# Mutating a minibinder against a Big-1 domain-containing protein

Target, a Big-1 domain-containing protein from Candidatus Shapirobacteria: MLCGLVIGLVVSSRSVIFQGKASSTNNNSVSVQNSYLFASPLAAKADGQEKIRLTIFLLDSRGLGISHQKVTINAPSSLQLINTQPTTDDTGKAIFDSSSTVATTYQISASTGNQVLPQKVKITFN

Starting minibinder, 71 residues: GLKLYEFEYEVKDGRKYNLFNIPEFKSKQQERTILRGILDILKDERDYYSENGKKQIDKIRKEIEKELEQD

The two are predicted to dock like this:
């Protein structure tokens, strides 16, 4: 069950090594197509205390992390957000901790500058 | 959302939640970057889970670490 899913994730996503000509592009440019919004866990108690961590990886066209980029979470105002690390670190990672007293499902997206990551995630408080 | 790589983990009070929504990776380098970040998340969140959940987390971490060491 769990190991198979993790192994499947790693193996099924493996590709032949492609570096392409992207190495000549601006290393400071975010590729929202390569970037990813991640939530863990996907559900928590609606008690305003249990947290769902939102992690954003901002990557360039090569798939390498871009540091020092500000991330904004787009979500309804009833979602309580803590800006744990709203600017990406050296690995391209930004972190927010969310909680809510409203038992509902939120659809979350993230932005950097004027670009919105195309992937959205649903998190549930109950 | 994505259901290809959903994991169900048990937290301390016995509730079970799906842990991840993992994408299809578009490149090997993207995969490595995100998997390294996931290792950090699993380490930071380990104490949230039950003893069964912790064992599952540790097992997944080891598999990811092994995959990253191959390259």
């Amino acid at each position: 069950m769990l190991c198979g899913l993790v192994i499947g994730l790693v193996v099924s996503s493996r590709s032949v090594i492609f570096q392409g000509k992207a190495s000549s592009t601006n290393n400071n440019s975010v590729s929202v197509q390569n970037s990813y919004l991640f939530a863990s866990p996907l559900a928590a108690k609606a008690d305003g205390q249990e947290k769902i961590r939102l992690t954003i990886f901002l990557l360039d066209s090569r798939g390498l992390g871009i540091s020092h980029q500000k991330v904004t979470i787009n979500a309804p105002s009833s979602l309580q957000l803590i800006n744990t690390q709203p600017t990406t670190d050296d690995t391209g990672k930004a972190i927010f901790d969310s909680s809510s007293t409203v038992a509902t499902t939120y659809q979350i997206s993230a932005s950097t500058g004027n670009q919105v990551l195309p992937q959205k995630v649903k998190i549930t408080f109950n | 959302g994505l259901k290809l790589y959903e994991f169900e983990y048990e937290v301390k009070d016995g509730r079970k939640y799906n842990l991840f929504n993992i994408p299809e990776f578009k490149s090997k380098q993207q995969e490595r970057t995100i998997l390294r970040g996931i290792l950090d998340i699993l380490k930071d969140e380990r104490d949230y889970y039950s003893e069964n959940g912790k064992k599952q987390i540790d097992k997944i971490r080891k598999e990811i670490e092994k995959e990253l060491e191959q390259d």

The site combined a strand surface (target Tyr36, Phe38, Ser40, Thr55, Phe57 and Leu59) with loops that included Pro41 and Leu42, and charged residues such as Lys45, Glu50 and Lys93. The binder met it with a long loop and its first helix. All structures and binding outcomes here were computed, and none was measured experimentally. Each round was compared with the current lead, initially the starting design.

## 1. L35T

Binder Leu35, in the first helix, had no steady contact with the target. Introducing L35T was predicted to leave binding about the same, and the lead was kept. Thr35 made no contact either, although the pose shifted and binder Asn18 lost its backbone hydrogen bond with target Leu42.

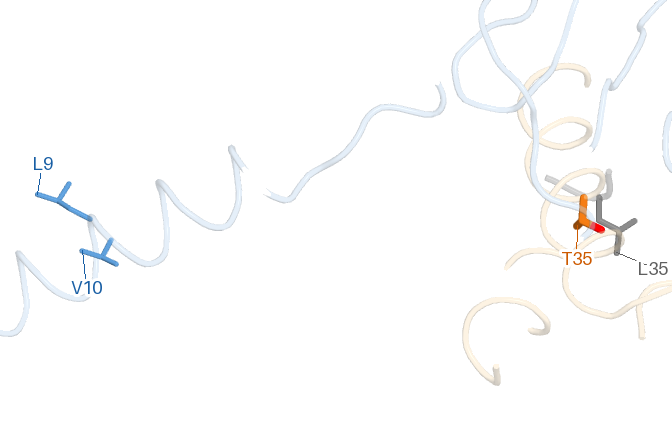
L35T near target Leu9 and Val10, with the old side chain gray, the new one orange and target residues blue. Throughout, dashed lines are the polar contacts of just the one model drawn; the description keeps to bonds found in a majority of the models.

## 2. T33M and I34R

In the first helix, binder Thr33 rested on target Leu59 and hydrogen-bonded to the Gly63 backbone, while Ile34 lay against target Tyr36, Phe57 and Leu59. Together, the mutations made predicted binding far worse. The variant could not be placed reliably. A charge on this hydrophobic patch was a plausible cause, but methionine also lacked threonine's hydroxyl, and the effects were not separated.

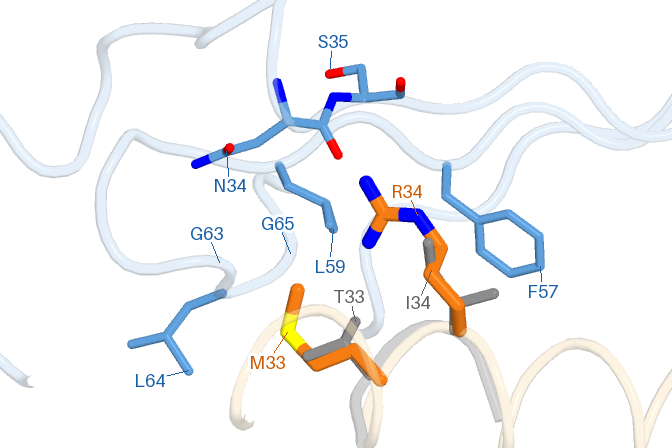
T33M and I34R, laid onto the earlier pose, with target Phe57, Leu59 and Gly63.

## 3. E31W

Binder Glu31, in the first helix, held no stable contact with the target. The E31W variant was predicted to be the weaker binder. Its position on the target became uncertain, and no lost Glu31 contact could explain why.

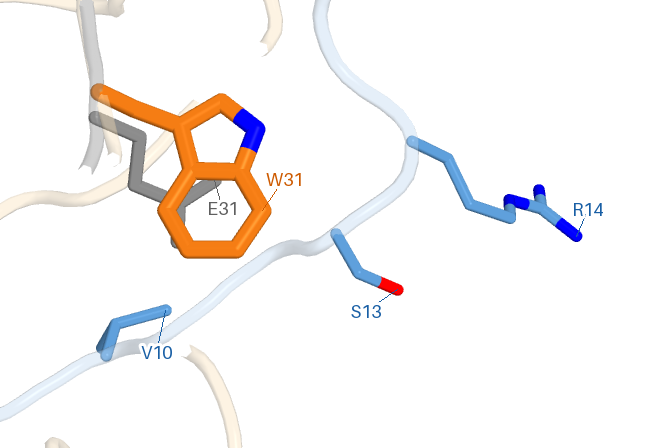
E31W with target Val10, Ser13 and Arg14.

## 4. Q56R

Binder Gln56, in the second helix, did not engage the target. Against the current lead, Q56R was computed to be roughly equivalent and was not retained. The pose moved, but Arg56 also found no partner, consistent with a position outside the interface.

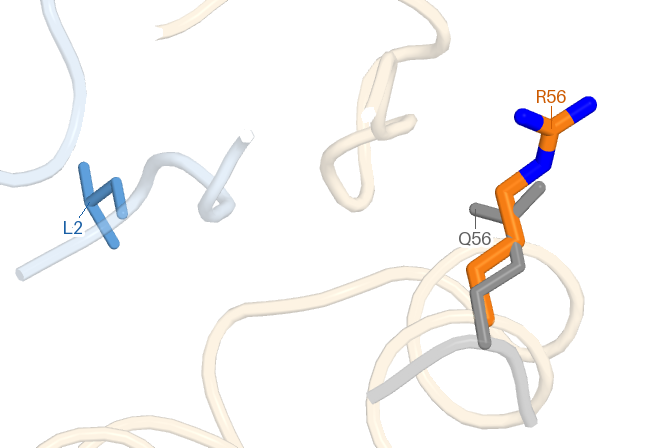
Q56R near target Leu2.

## 5. E31R

This mutation reversed the charge of binder Glu31, which had no steady target partner. Introducing E31R was predicted to raise binding, and the variant became the current lead. Arg31 formed no lasting contact, the pose shifted, and binder Ile22 left target Phe38. These contacts did not explain the gain, which may have been indirect.

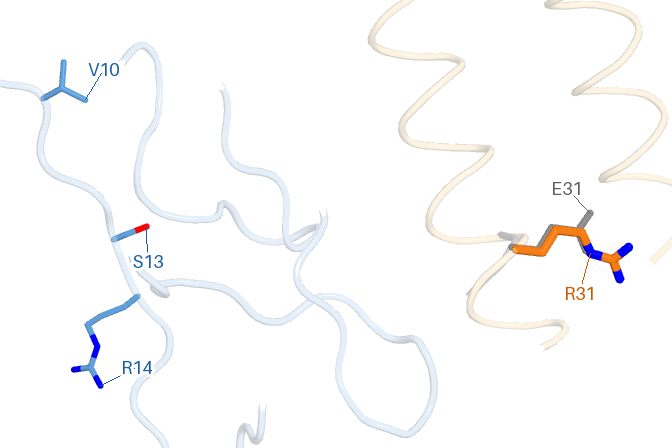
E31R with target Val10, Ser13 and Arg14.

## 6. Y9M and Q30L

In the current lead, binder loop residue Tyr9 touched target Pro41. Binder Gln30, in the first helix, hydrogen-bonded to the backbone of target Asn34 and leaned on Leu59. The pair made the design bind far worse in the prediction. Met9 had no steady contact, Leu30 only rested against Asn34, and binder Gln29 lost target Gly63 and Leu64. Removing the glutamine amide may have loosened this end of the helix, though neither mutation was tested alone.

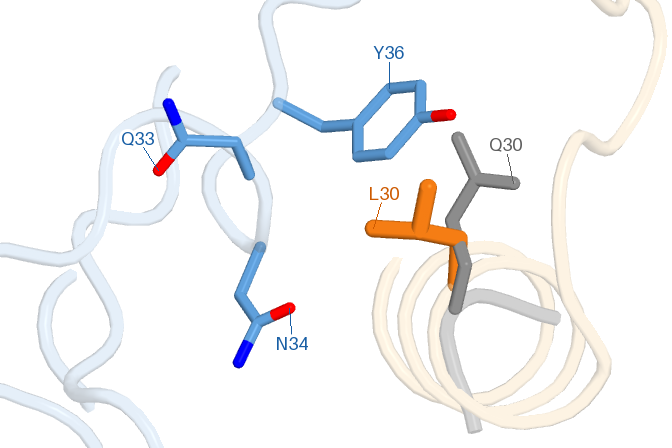
Q30L, with the old binder laid onto the new pose, beside target Gln33, Asn34 and Tyr36.

## 7. L19R

Binder loop residue Leu19 only grazed target Ala39, Ser40, Pro41 and Leu42. The L19R variant was the weaker predicted binder. Arg19 nevertheless packed against and hydrogen-bonded to Ser40, and binder Tyr17 gained target Pro41. The cost of placing a charge in this largely nonpolar stretch may have outweighed the new bond.

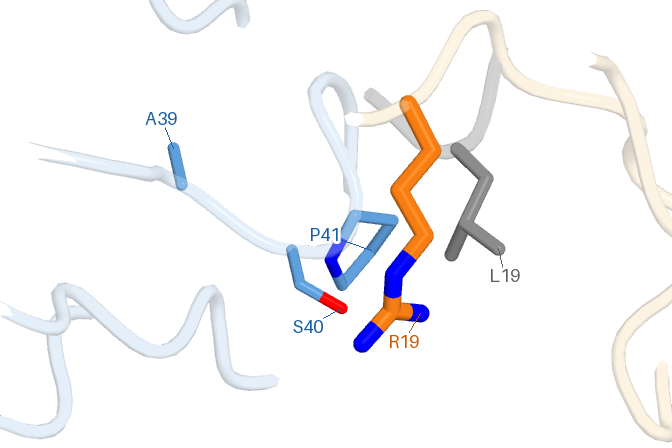
L19R with target Ala39, Ser40 and Pro41.

## 8. Y17F

Binder Tyr17, in the same loop, lay on target Ala43 and Ala44. Relative to the current lead, Y17F was computed to be worse. Phe17 contacted Pro41 and Ala43 instead. Binder Ile22 regained target Phe38, but Ile38 lost it, and the Asn18 backbone bond to target Leu42 disappeared. The hydroxyl may have helped position the loop, although it had no evident hydrogen bond to the target.

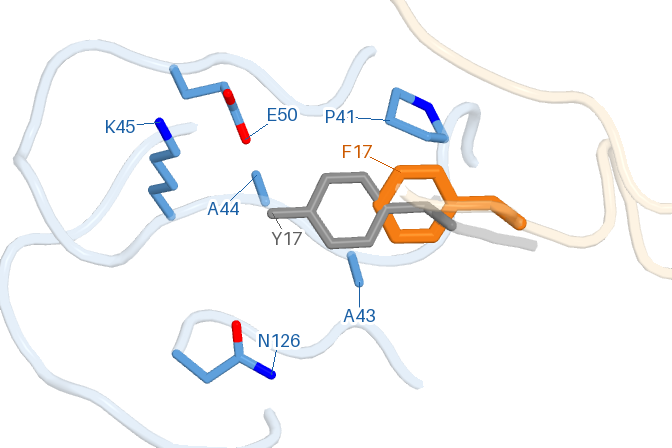
Y17F with target Pro41, Ala43, Ala44, Lys45 and Glu50.

## 9. L19F and I34L

Binder Leu19 lightly brushed target residues 39 to 42, and binder Ile34 sat on target Tyr36, Phe57 and Leu59. Introducing both mutations was predicted to raise binding greatly, and this variant became the current lead. Phe19 packed against target Ser40 and Leu34 kept the same partners, while binder Gln30 lost target Leu59. The ring probably filled space that leucine had left open, and the different branching at position 34 may have fitted better. Their shares of the gain were not resolved.

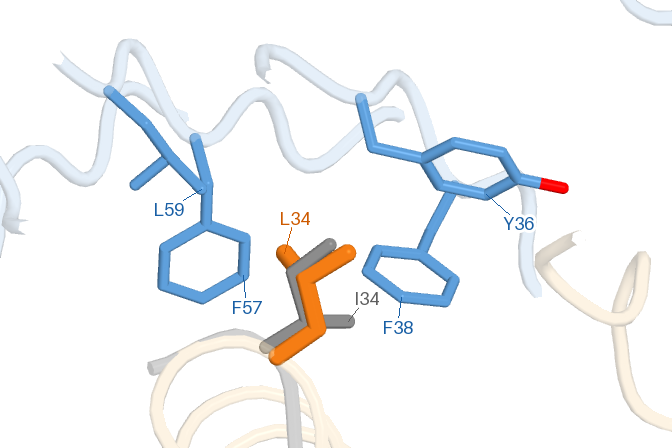
I34L, with the old binder laid onto the new pose, against target Tyr36, Phe38, Phe57 and Leu59.

## 10. Q29H and Y49K

Binder Gln29, in the first helix, lay against target Gly63 and Leu64, and binder loop residue Tyr49 skimmed target Pro41. The two mutations made modelled binding worse. His29 only brushed target Arg62 and Gly63, and Lys49 had no steady partner. Binder Tyr9 gained target Pro41, but binder Glu45 lost its hydrogen bond to target Ser40. Looser packing at either mutated position could have been responsible.

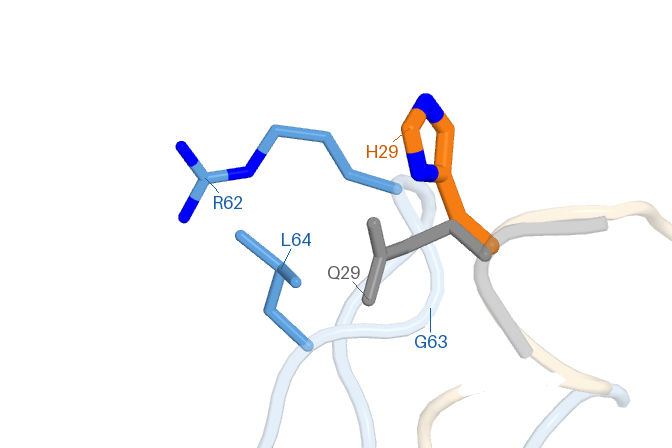
Q29H with target Arg62, Gly63 and Leu64.

## 11. E10L

Binder loop residue Glu10 made no steady target contact. The E10L variant was predicted to be neither clearly stronger nor weaker, and the lead stood. Leu10 also stayed clear of the target, which probably explained the tolerance.

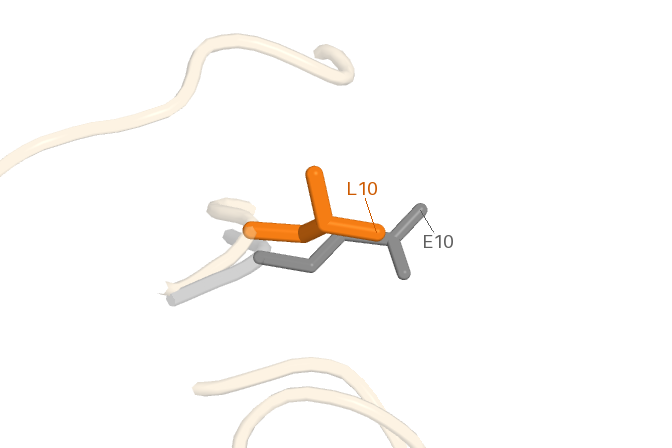
E10L, with no target residue close enough to draw.

## 12. I22Q and L34I

Binder loop residue Ile22 made a backbone hydrogen bond to target Tyr36, and binder Leu34 covered target Tyr36, Phe57 and Leu59. Compared with the current lead, the double mutant was computed to be far worse. Gln22 had no steady contact, Ile34 missed Phe57, and binder Asn18 lost its backbone bond with target Leu42. New contacts from binder Tyr9 to target Pro41 and binder Gln30 to target Leu59 did not compensate. Either a displaced loop or poorer helix packing could have contributed.

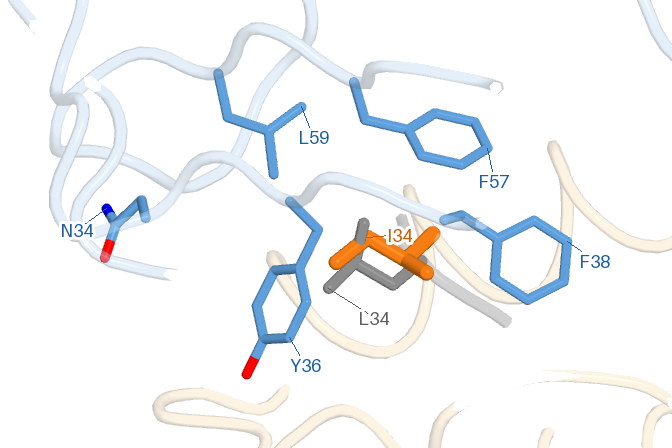
L34I with target Tyr36, Phe38, Phe57 and Leu59.

## 13. Y9P

In the current lead, binder Tyr9 had no stable target contact. Introducing Y9P was predicted to raise binding, and the variant became the new lead. Pro9 had no steady contact either, so the interface offered no explanation. Proline restricts backbone motion and may have steadied the loop.

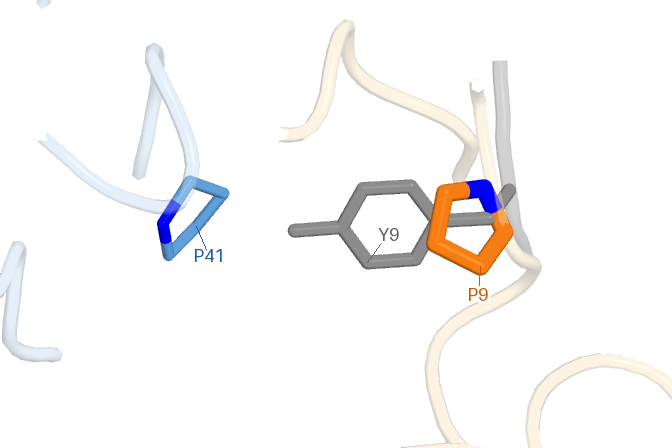
Y9P near target Pro41.

## 14. F19N

Binder Phe19 rested on target Ser40. F19N made the design bind far worse in the prediction. Asn19 only grazed target residues 39 to 42. Binder Tyr48 gained target Pro41, but Asp13 lost its salt bridge to target Lys45, and Arg15 also left that lysine. The small polar side chain probably could not seat the loop as the ring had.

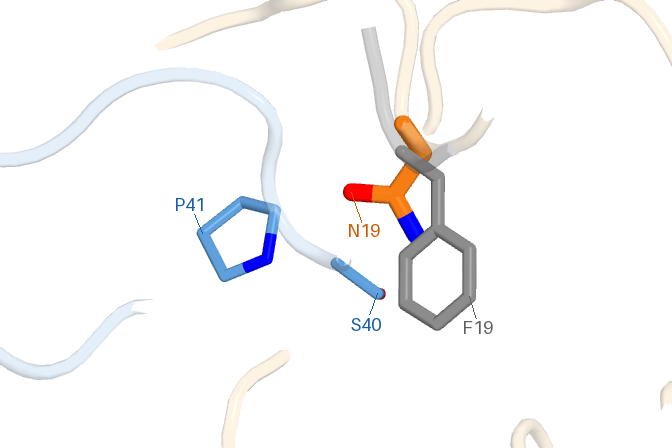
F19N with target Ser40 and Pro41.

## 15. N21D and L34I

Binder loop residue Asn21 hydrogen-bonded to target Tyr36 and the backbones of Leu37 and Ala39, and packed against Tyr36 and Val121. Binder Leu34 touched target Tyr36, Phe38, Phe57 and Leu59. The variant was the weaker predicted binder. Asp21 merely brushed Phe38 and Leu42, and Ile34 lost Phe38. As the pose shifted, binder Ile22, Pro23 and Lys26 lost contacts, while Gln30 regained target Leu59. Aspartate lacks asparagine's side-chain hydrogen-bond donor, which probably broke the network, though L34I may have contributed.

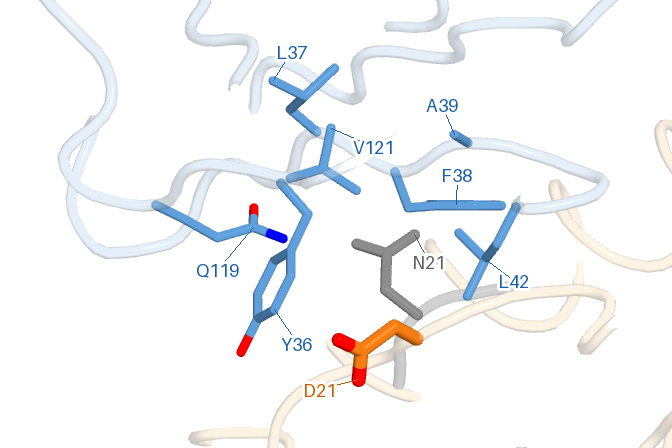
N21D with target Tyr36, Leu37, Phe38, Ala39 and Val121.

## 16. F19K

This mutation replaced binder Phe19, seated on target Ser40, with a flexible, charged side chain. Against the current lead, F19K was computed to be far worse. The pose shifted, Lys19 lay on target Leu42, and binder Asn18 gained a hydrogen bond to Ser40. Binder Asp13 and Arg15 again lost target Lys45, suggesting that the ring helped hold the neighboring loop in place.

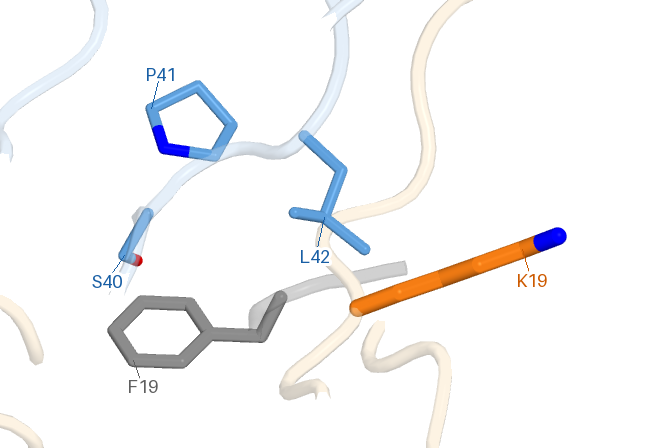
F19K with target Ser40, Pro41 and Leu42.

## What the predictions favor

The best design came from round 13 and carried Y9P, L19F, E31R and I34L. Its interface was modelled with confidence, and its predicted binding was far better than that of the starting design.

Final minibinder: GLKLYEFEPEVKDGRKYNFFNIPEFKSKQQRRTLLRGILDILKDERDYYSENGKKQIDKIRKEIEKELEQD

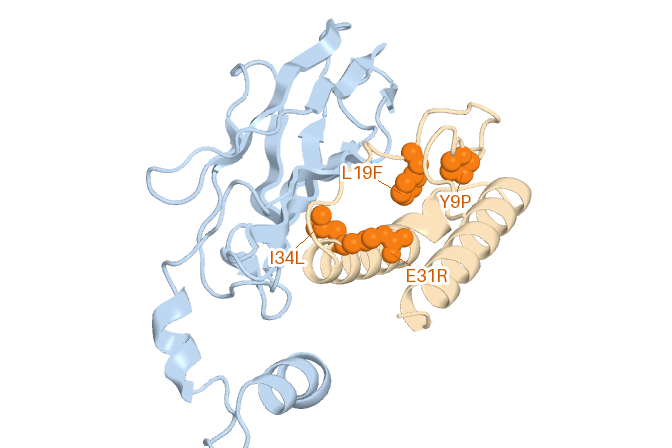
The final complex, with the target pale blue, the binder pale orange and side chains that differ from the start as orange spheres.

The predictions favored nonpolar cover over target Tyr36, Phe38, Phe57 and Leu59. Binder Leu34 reached all four, supported by Phe20, Pro23, Ile38 and Ile41. Variants with arginine or a return to isoleucine at position 34 fared worse, though always alongside a second mutation.

In the binder loop, the clearest preference was for phenylalanine at position 19, against target Ser40. Tyrosine was favored over phenylalanine at 17, beside target Ala43 and Ala44. Binder Asn18 and Ile22 supplied backbone hydrogen bonds, while Asn21, Gln30 and Thr33 bonded to the target backbone. At the edges, binder Asp13, Arg15 and Asp40 paired with target Lys45, Glu50 and Lys93, respectively, although these pairs were not tested directly. Pro9 and Arg31 improved predicted binding without steady contact, whereas the mutations at binder positions 10, 35 and 56 made little difference.

The predictions argued against polar or charged side chains at binder position 19, tryptophan at 31 and, less certainly, replacements that removed the hydrogen-bonding groups at 21, 30 and 33.